User: How does this 67-residue minibinder sit on its target, a bacterial stress-response A/B barrel domain-containing protein?

Target: MIRHTVVFSLKHEPHSLETKRFLHDAKKILTGIKGVAHFEQLRQVSPKNDYQFGFSMEFADQAAYTRYNEHPDHVAFVRDRWVPEVEKFLEIDYVPLGFG

Starting binder: DDNVEFSPQQIRNIIQFIQGYAQQALEAVEAGDEEAAERAAALVADLAELLVQAVREYFRFQRRKQD

Predicted starting complex, target first:
Amino acid sequence: MIRHTVVFSLKHEPHSLETKRFLHDAKKILTGIKGVAHFEQLRQVSPKNDYQFGFSMEFADQAAYTRYNEHPDHVAFVRDRWVPEVEKFLEIDYVPLGFG
Amino acid sequence: DDNVEFSPQQIRNIIQFIQGYAQQALEAVEAGDEEAAERAAALVADLAELLVQAVREYFRFQRRKQD
């Protein structure tokens, strides 16, 4: 299992229609891709950084994550929505430590 | 958007995607998976074209702001 997370800030104002539309479209597009599990949209609330939002999702294994990363809908979302609308982001991916 | 203003951070964002797909292409080559390697390399090429456009638009906006 791989947990894929990203924290990000949009170029849109946080409460704008554009922000609401981006978050809605992202959820619809990304959860429509086979292998995406436990998708969550999150508001970033720690005072130690200035990112606004986060996504979190899981993949069963690396092959599922690679298929997601290459999926035409994901590629189009990155090109058409992420690149023009996201100001900054940080991706952090995890696997379980494997110790008891 | 015909007139999207790109920031240096957004240009960095595009480069990070290029780096990810380039690494994926390398791993596919090492695994002997021709189709996966070609798919990942093609994504690098597509993002490189986007990077050129983003760089061009960034400097077009900078010139307008300074006029």

Expert: It uses a loop and two helices. Binder F6, I14 and L50 gather around target V83, while binder F17 lies against target V78, W82 and F89. At one end, binder E5, S7, Q10 and N13 hydrogen-bond to target K11 and the stretch from V83 to E87. At the other, binder Y21, Q24, R39 and L43 meet target N69, E70 and V75.

All structures here are computer models, and binding effects are predicted from them, not measured. Each mutant is compared with the template, the best design so far.

User: Is the binder predicted to be worse after L50F than the starting template?

Expert: Yes, it is predicted to bind worse. L50, on the binder's second helix, rests against target V83. The mutant cannot be placed reliably, so its contacts are unknown, but the ring may be too bulky there.

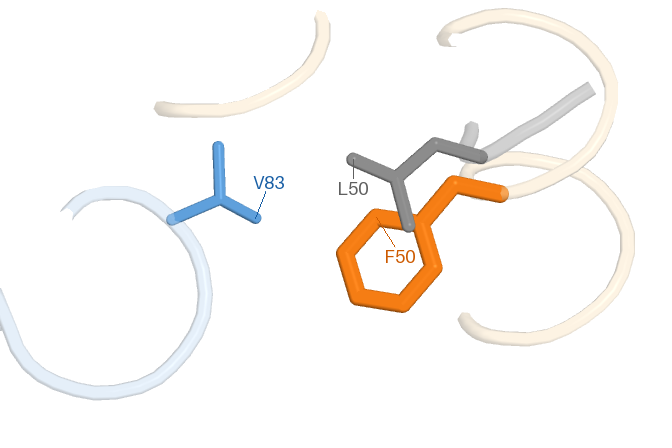
L50F beside target V83, with the old side chain gray, the new one orange and the target blue. Only one of the repeated predictions is pictured each time, with dashes for its possible hydrogen bonds; the text counts only contacts that most of the models share.

User: Does Q10L/N13R strengthen predicted binding?

Expert: No, predicted binding gets much weaker. In the binder's first helix, Q10 hydrogen-bonds to target K11 and the backbone of V83 and P84, and N13 to the backbone of V86 and E87. No dependable pose emerges. Leucine's side chain cannot form such bonds and arginine may be too long, so either could be responsible.

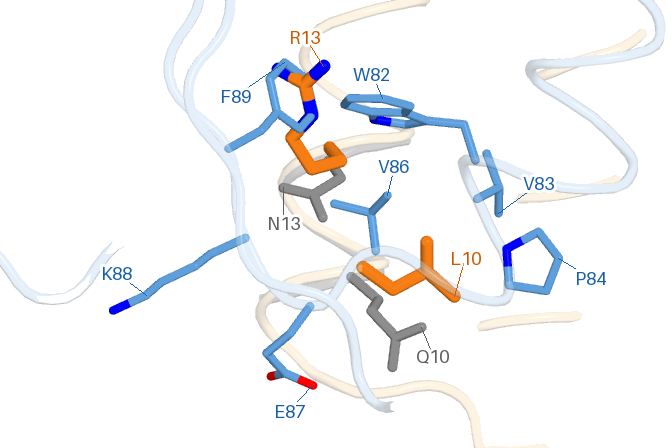
Q10L/N13R overlaid on the template's pose, near target V83, P84, V86 and E87.

User: Evaluate the effect of E5G/F6D/Y21P on computed affinity.

Expert: Computed affinity decreases sharply, and the placement is uncertain. In the template's loop, E5 bonds through its backbone to target K11 and F6 touches target V83, while Y21 in the first helix meets target N69. Aspartate suits a nonpolar contact poorly and proline may distort the helix, though their effects cannot be separated.

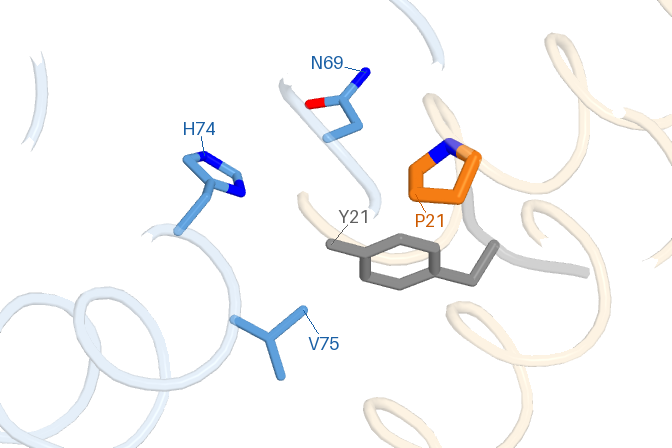
Y21P with target N69, H74 and V75.

User: Is E5A/F6A/L50F expected to bind worse than the template?

Expert: Yes, it is expected to bind worse, with no clear pose. Binder F6 and L50 both cover target V83, and here one shrinks while the other grows. L50F is unfavorable alone, so this says little about the alanines.

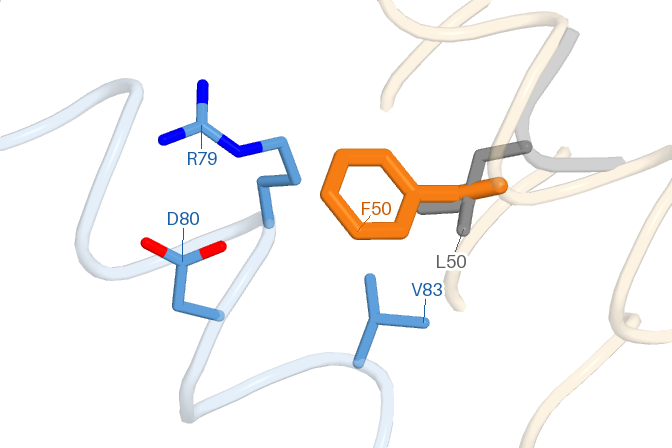
L50F overlaid on the template's pose, near target R79, D80 and V83.

User: Does F6L/Q16N strengthen modelled binding?

Expert: No, modelled binding gets far weaker. Binder F6 contacts target V83, and Q16 in the first helix contacts target F89. Both replacements are shorter and might not reach, but without a trustworthy pose that remains a guess.

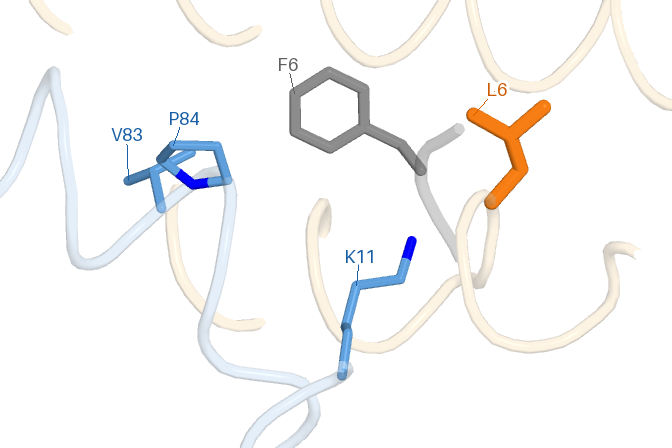
F6L overlaid on the template's pose, near target K11, V83 and P84.

User: How does V4N/Q10V/F17Y affect predicted affinity?

Expert: Predicted affinity decreases greatly, and the binder finds no definite position. Its loop residue V4 has no consistent contact to lose. However, valine cannot reproduce Q10's bonds to target K11, V83 and P84, and tyrosine adds a hydroxyl to a ring with nonpolar neighbors. Both may contribute.

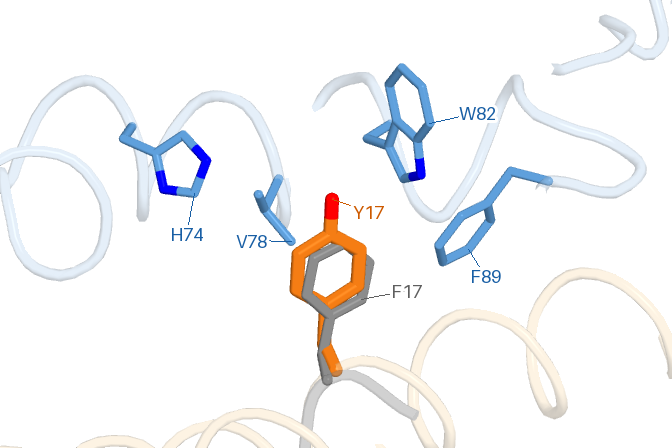
F17Y with target H74, V78, W82 and F89.

User: Is the binder predicted to be worse after F17Y alone?

Expert: Yes, it is predicted to bind worse. Binder F17 nestles among target V78, W82 and F89. The tyrosine's contacts are unresolved, but burying a hydroxyl without a partner would be costly. The smaller loss suggests that V4N, Q10V or both add to the damage in the previous mutant.

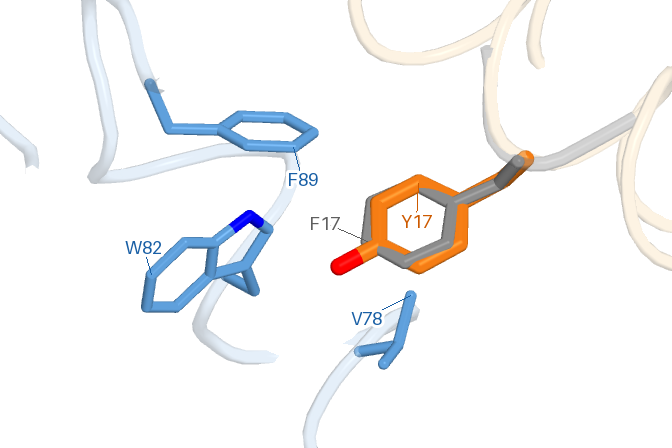
F17Y with target V78, W82 and F89.

User: Does Q9R strengthen computed binding?

Expert: No, computed binding gets weaker. Q9, early in the binder's first helix, lies against target K88. The mutant has no reliable pose, but repulsion between arginine and that lysine is plausible, even with target E87 nearby.

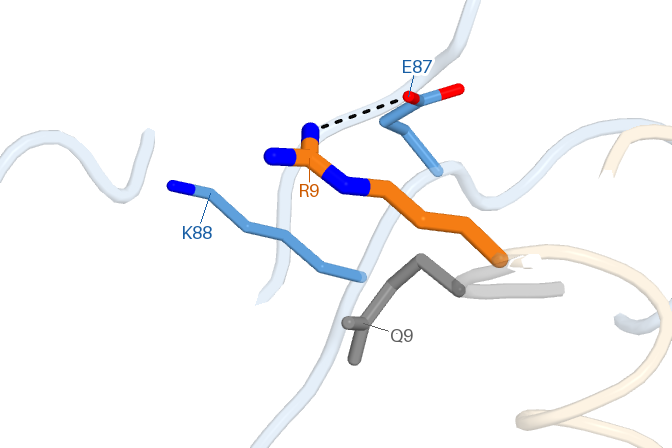
Q9R with target E87 and K88.

User: Evaluate the effect of Q9I/Q24K on expected affinity.

Expert: Expected affinity decreases. Binder Q9 touches target K88, while Q24, farther along the same helix, hydrogen-bonds to target N69 and E70. Lysine might seem suited to that glutamate, but the mutant's placement is unclear and the contacts do not explain the loss.

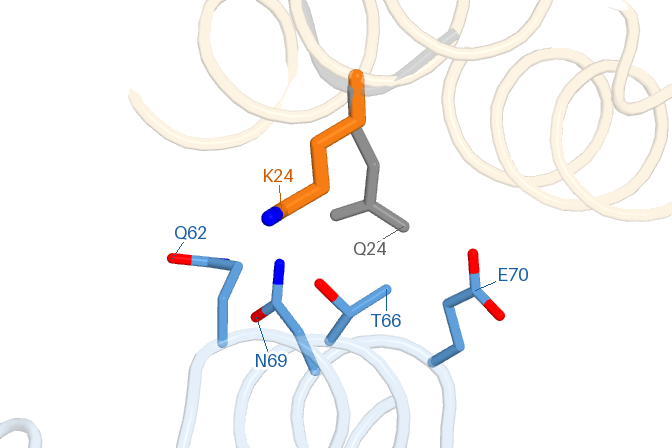
Q24K overlaid on the template's pose, near target T66, N69 and E70.

User: Is the binder predicted to be worse after A40N?

Expert: No, it is predicted to bind better. A40 in the binder's second helix has no lasting contact, whereas asparagine reaches target E70, resting against it and forming a hydrogen bond. Binder Q24 loses its own bond to E70, apparently a worthwhile exchange. This mutant becomes the template.

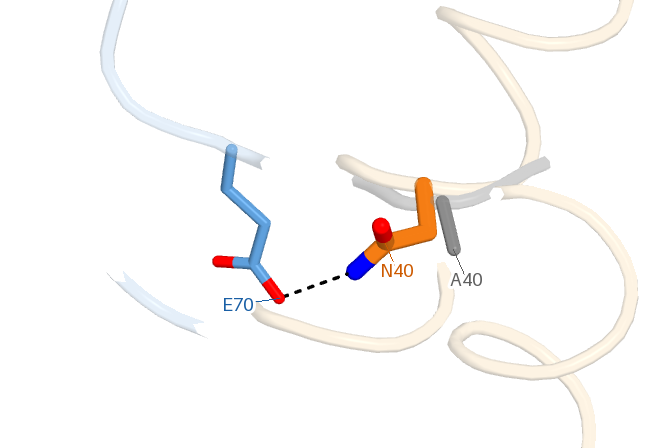
A40N with target E70.

User: Does L50F strengthen modelled binding on this template?

Expert: No, modelled binding gets weaker. Binder L50's contact with target V83 again gives way to an uncertain pose. The same result in both backgrounds suggests that leucine fits this space better than a rigid ring.

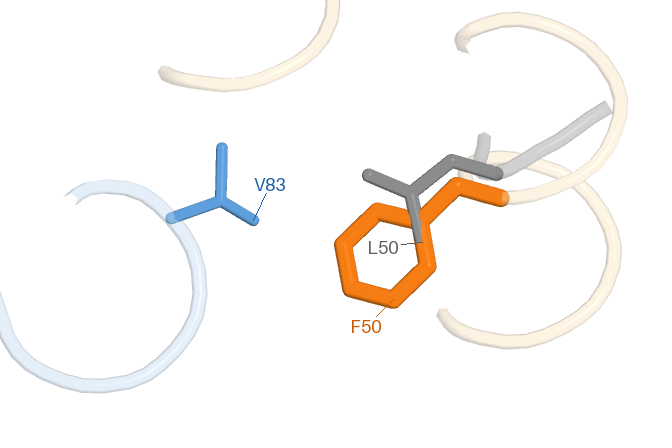
L50F with target V83.

User: What does L47F do to predicted affinity?

Expert: Predicted affinity increases greatly. L47 in the binder's second helix makes no steady contact, but phenylalanine lies against target V78 and R79. The larger ring probably fills a gap beside the target's helix, outweighing binder Y21's lost contacts with target N69. L47F joins the template.

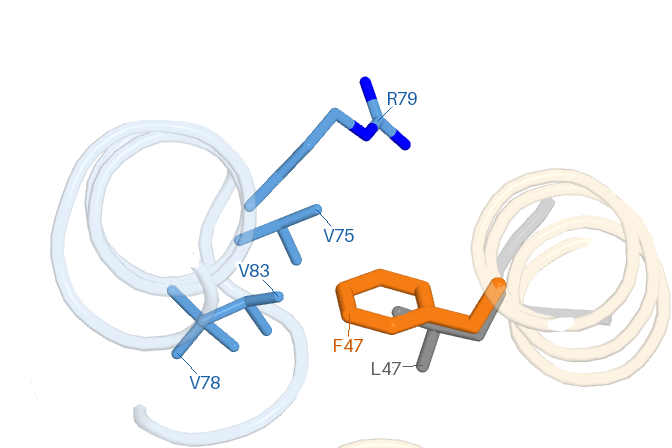
L47F with target V75, V78, R79 and V83.

User: Is F6Y expected to bind worse than the template?

Expert: No, it is expected to bind about the same. Either ring in the binder's loop rests on target V83, and the hydroxyl gains no partner. The template keeps F6.

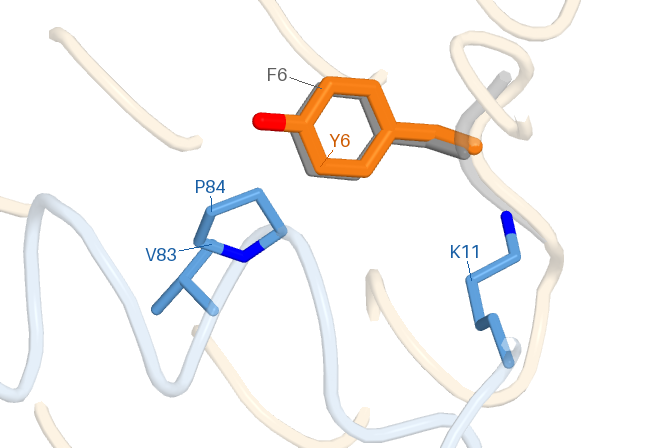
F6Y with target K11, V83 and P84.

User: Does F6Y/L43I strengthen computed binding?

Expert: Yes, it strengthens computed binding. In the binder's second helix, L43 touches only target V75 in this template, while isoleucine also meets E70. Binder Y6 just grazes target V83 and P84, binder F17 gains target V83, and binder Y21 recovers target N69. Since F6Y alone is neutral, isoleucine's different branching probably drives the gain. Both substitutions are carried forward.

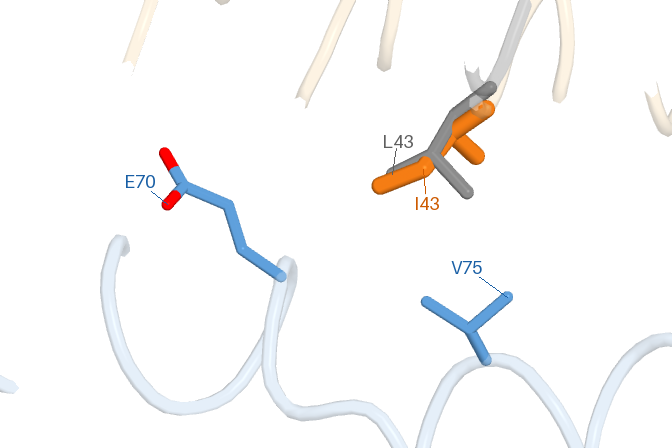
L43I with target E70 and V75.

User: Evaluate the effect of F47H on modelled affinity.

Expert: Modelled affinity decreases steeply. Binder F47 covers target V75, V78 and R79, whereas histidine only brushes the valines. Binder Y21 also loses a contact with target V75. This patch seems to need a large nonpolar ring, which neither histidine nor the original leucine supplies.

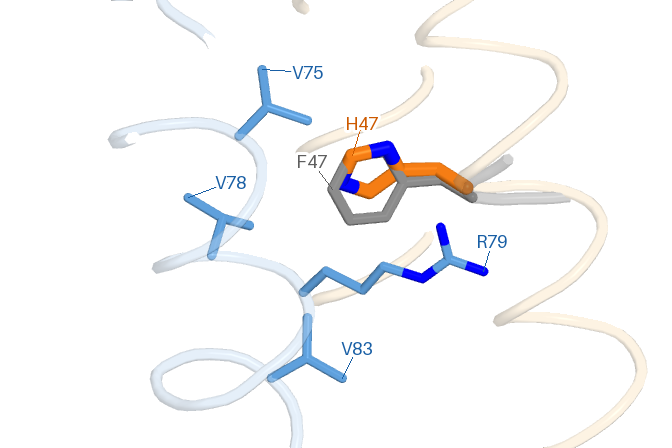
F47H with target V75, V78, R79 and V83.

User: Is the binder predicted to be worse after N40H/I43V?

Expert: Yes, it is predicted to bind worse. Binder H40 preserves the hydrogen bond and packing with target E70. The smaller V43 keeps target V75 but no longer reaches E70, and binder Y21 stops leaning on target N69. That points toward I43V, although neither substitution is isolated.

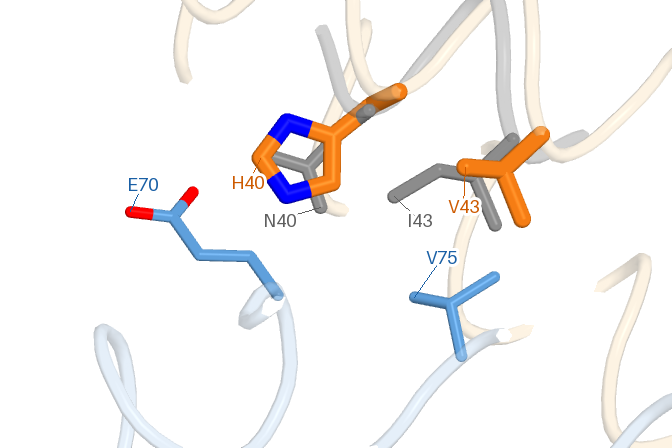
N40H/I43V with target E70 and V75.

User: Does D46I/E57N strengthen expected binding?

Expert: Yes, binding is expected to strengthen. Neither second-helix position has a consistent contact in the template. Binder I46 now presses against target R79, perhaps along its hydrocarbon portion, while N57 remains unengaged. Binder Q9 and R39 also gain packing with target E87 and E70, respectively. The contacts hint at D46I without separating the two, and both enter the template.

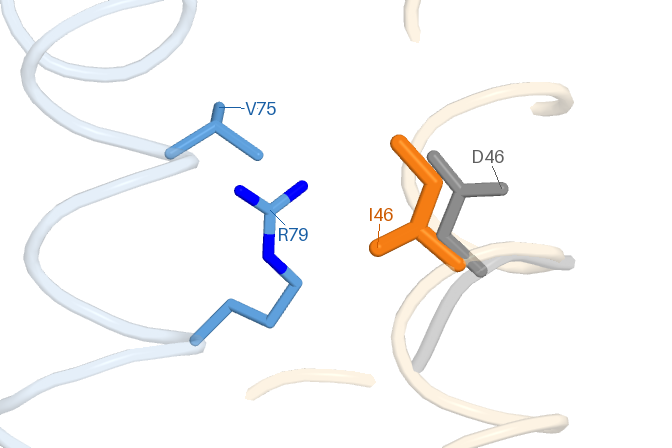
D46I with target V75 and R79.

User: How does N13E/I14V/I43P affect computed affinity?

Expert: Computed affinity decreases greatly, leaving no credible pose. Binder N13 bonds to the backbone of target E87, I14 touches target V83, and I43 meets target E70 and V75. Glutamate lacks asparagine's hydrogen-bond donor, valine has less reach, and proline may kink the second helix. Any of these could matter.

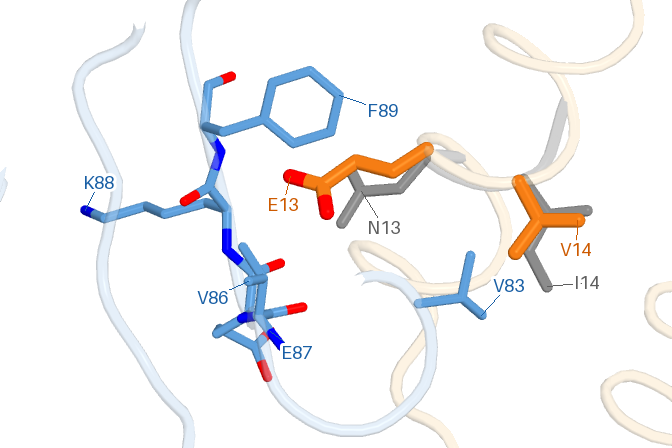
N13E/I14V overlaid on the template's pose, near target V83, E87 and F89.

User: Is the binder predicted to be worse after Q16G/Q24R/N40R?

Expert: No, it is predicted to bind better. Binder R40 stays against target E70 and replaces a hydrogen bond with a salt bridge. Binder G16 gives up a faint contact with target F89, and R24 only skims target E70, without glutamine's bonds to N69 and E70. Binder Y21 gains a hydrogen bond to target N69, and binder I46 reaches target V75. Charge pairing may explain the gain, but no substitution is isolated. All three are kept.

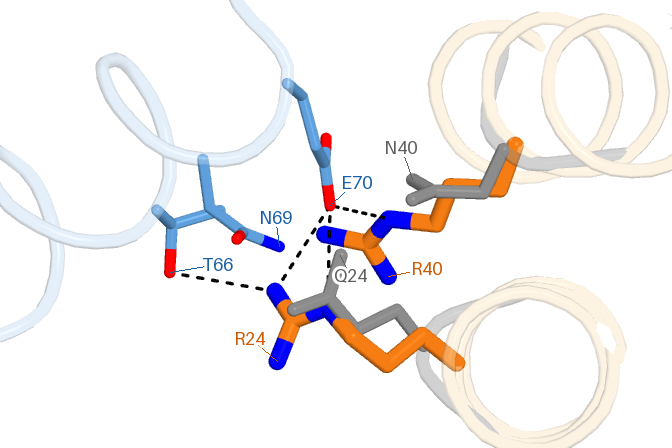
Q24R/N40R with target T66, N69 and E70.

User: Which design ranks highest overall?

Expert: The one carrying F6Y/Q16G/Q24R/A40R/L43I/D46I/L47F/E57N relative to the start. It is predicted to bind far better than the starting design, with a confidently modelled interface.

Its sequence: DDNVEYSPQQIRNIIGFIQGYAQRALEAVEAGDEEAAERRAAIVAIFAELLVQAVRNYFRFQRRKQD

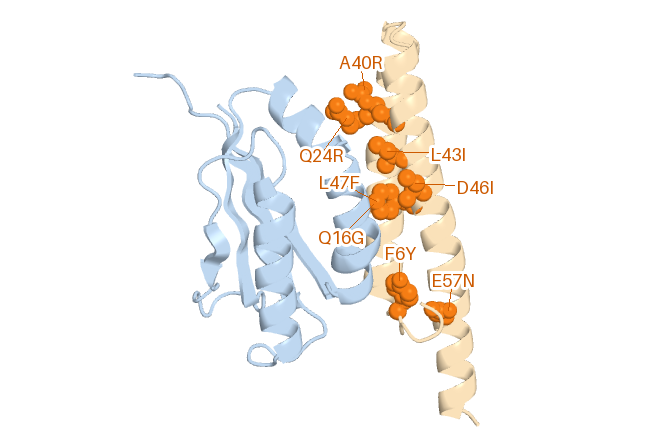
The whole final complex, with the target pale blue, the binder pale orange and side chains that differ from the start as orange spheres.

User: What does this target want from a binder?

Expert: The predictions favor a nonpolar center with polar ends. Over target V75, V78, R79, W82, V83 and F89, they favor phenylalanine at binder positions 17 and 47, with aliphatic I14, I43, I46 and L50 around them. Binder position 6 accepts phenylalanine or tyrosine.

At one end, the better designs keep the amides of binder Q10 and N13, which bond to the target's backbone, though these are only ever changed alongside other residues. At the other, target E70 appears to favor a hydrogen-bond donor or positive charge at binder position 40, next to the salt bridge from binder R39.

The predictions disfavor tyrosine at binder position 17, histidine at 47, phenylalanine at 50 and arginine at 9. With less certainty, since the evidence comes from combined substitutions, they also argue against shortening I43, removing the ring at position 6 or putting proline in either helix.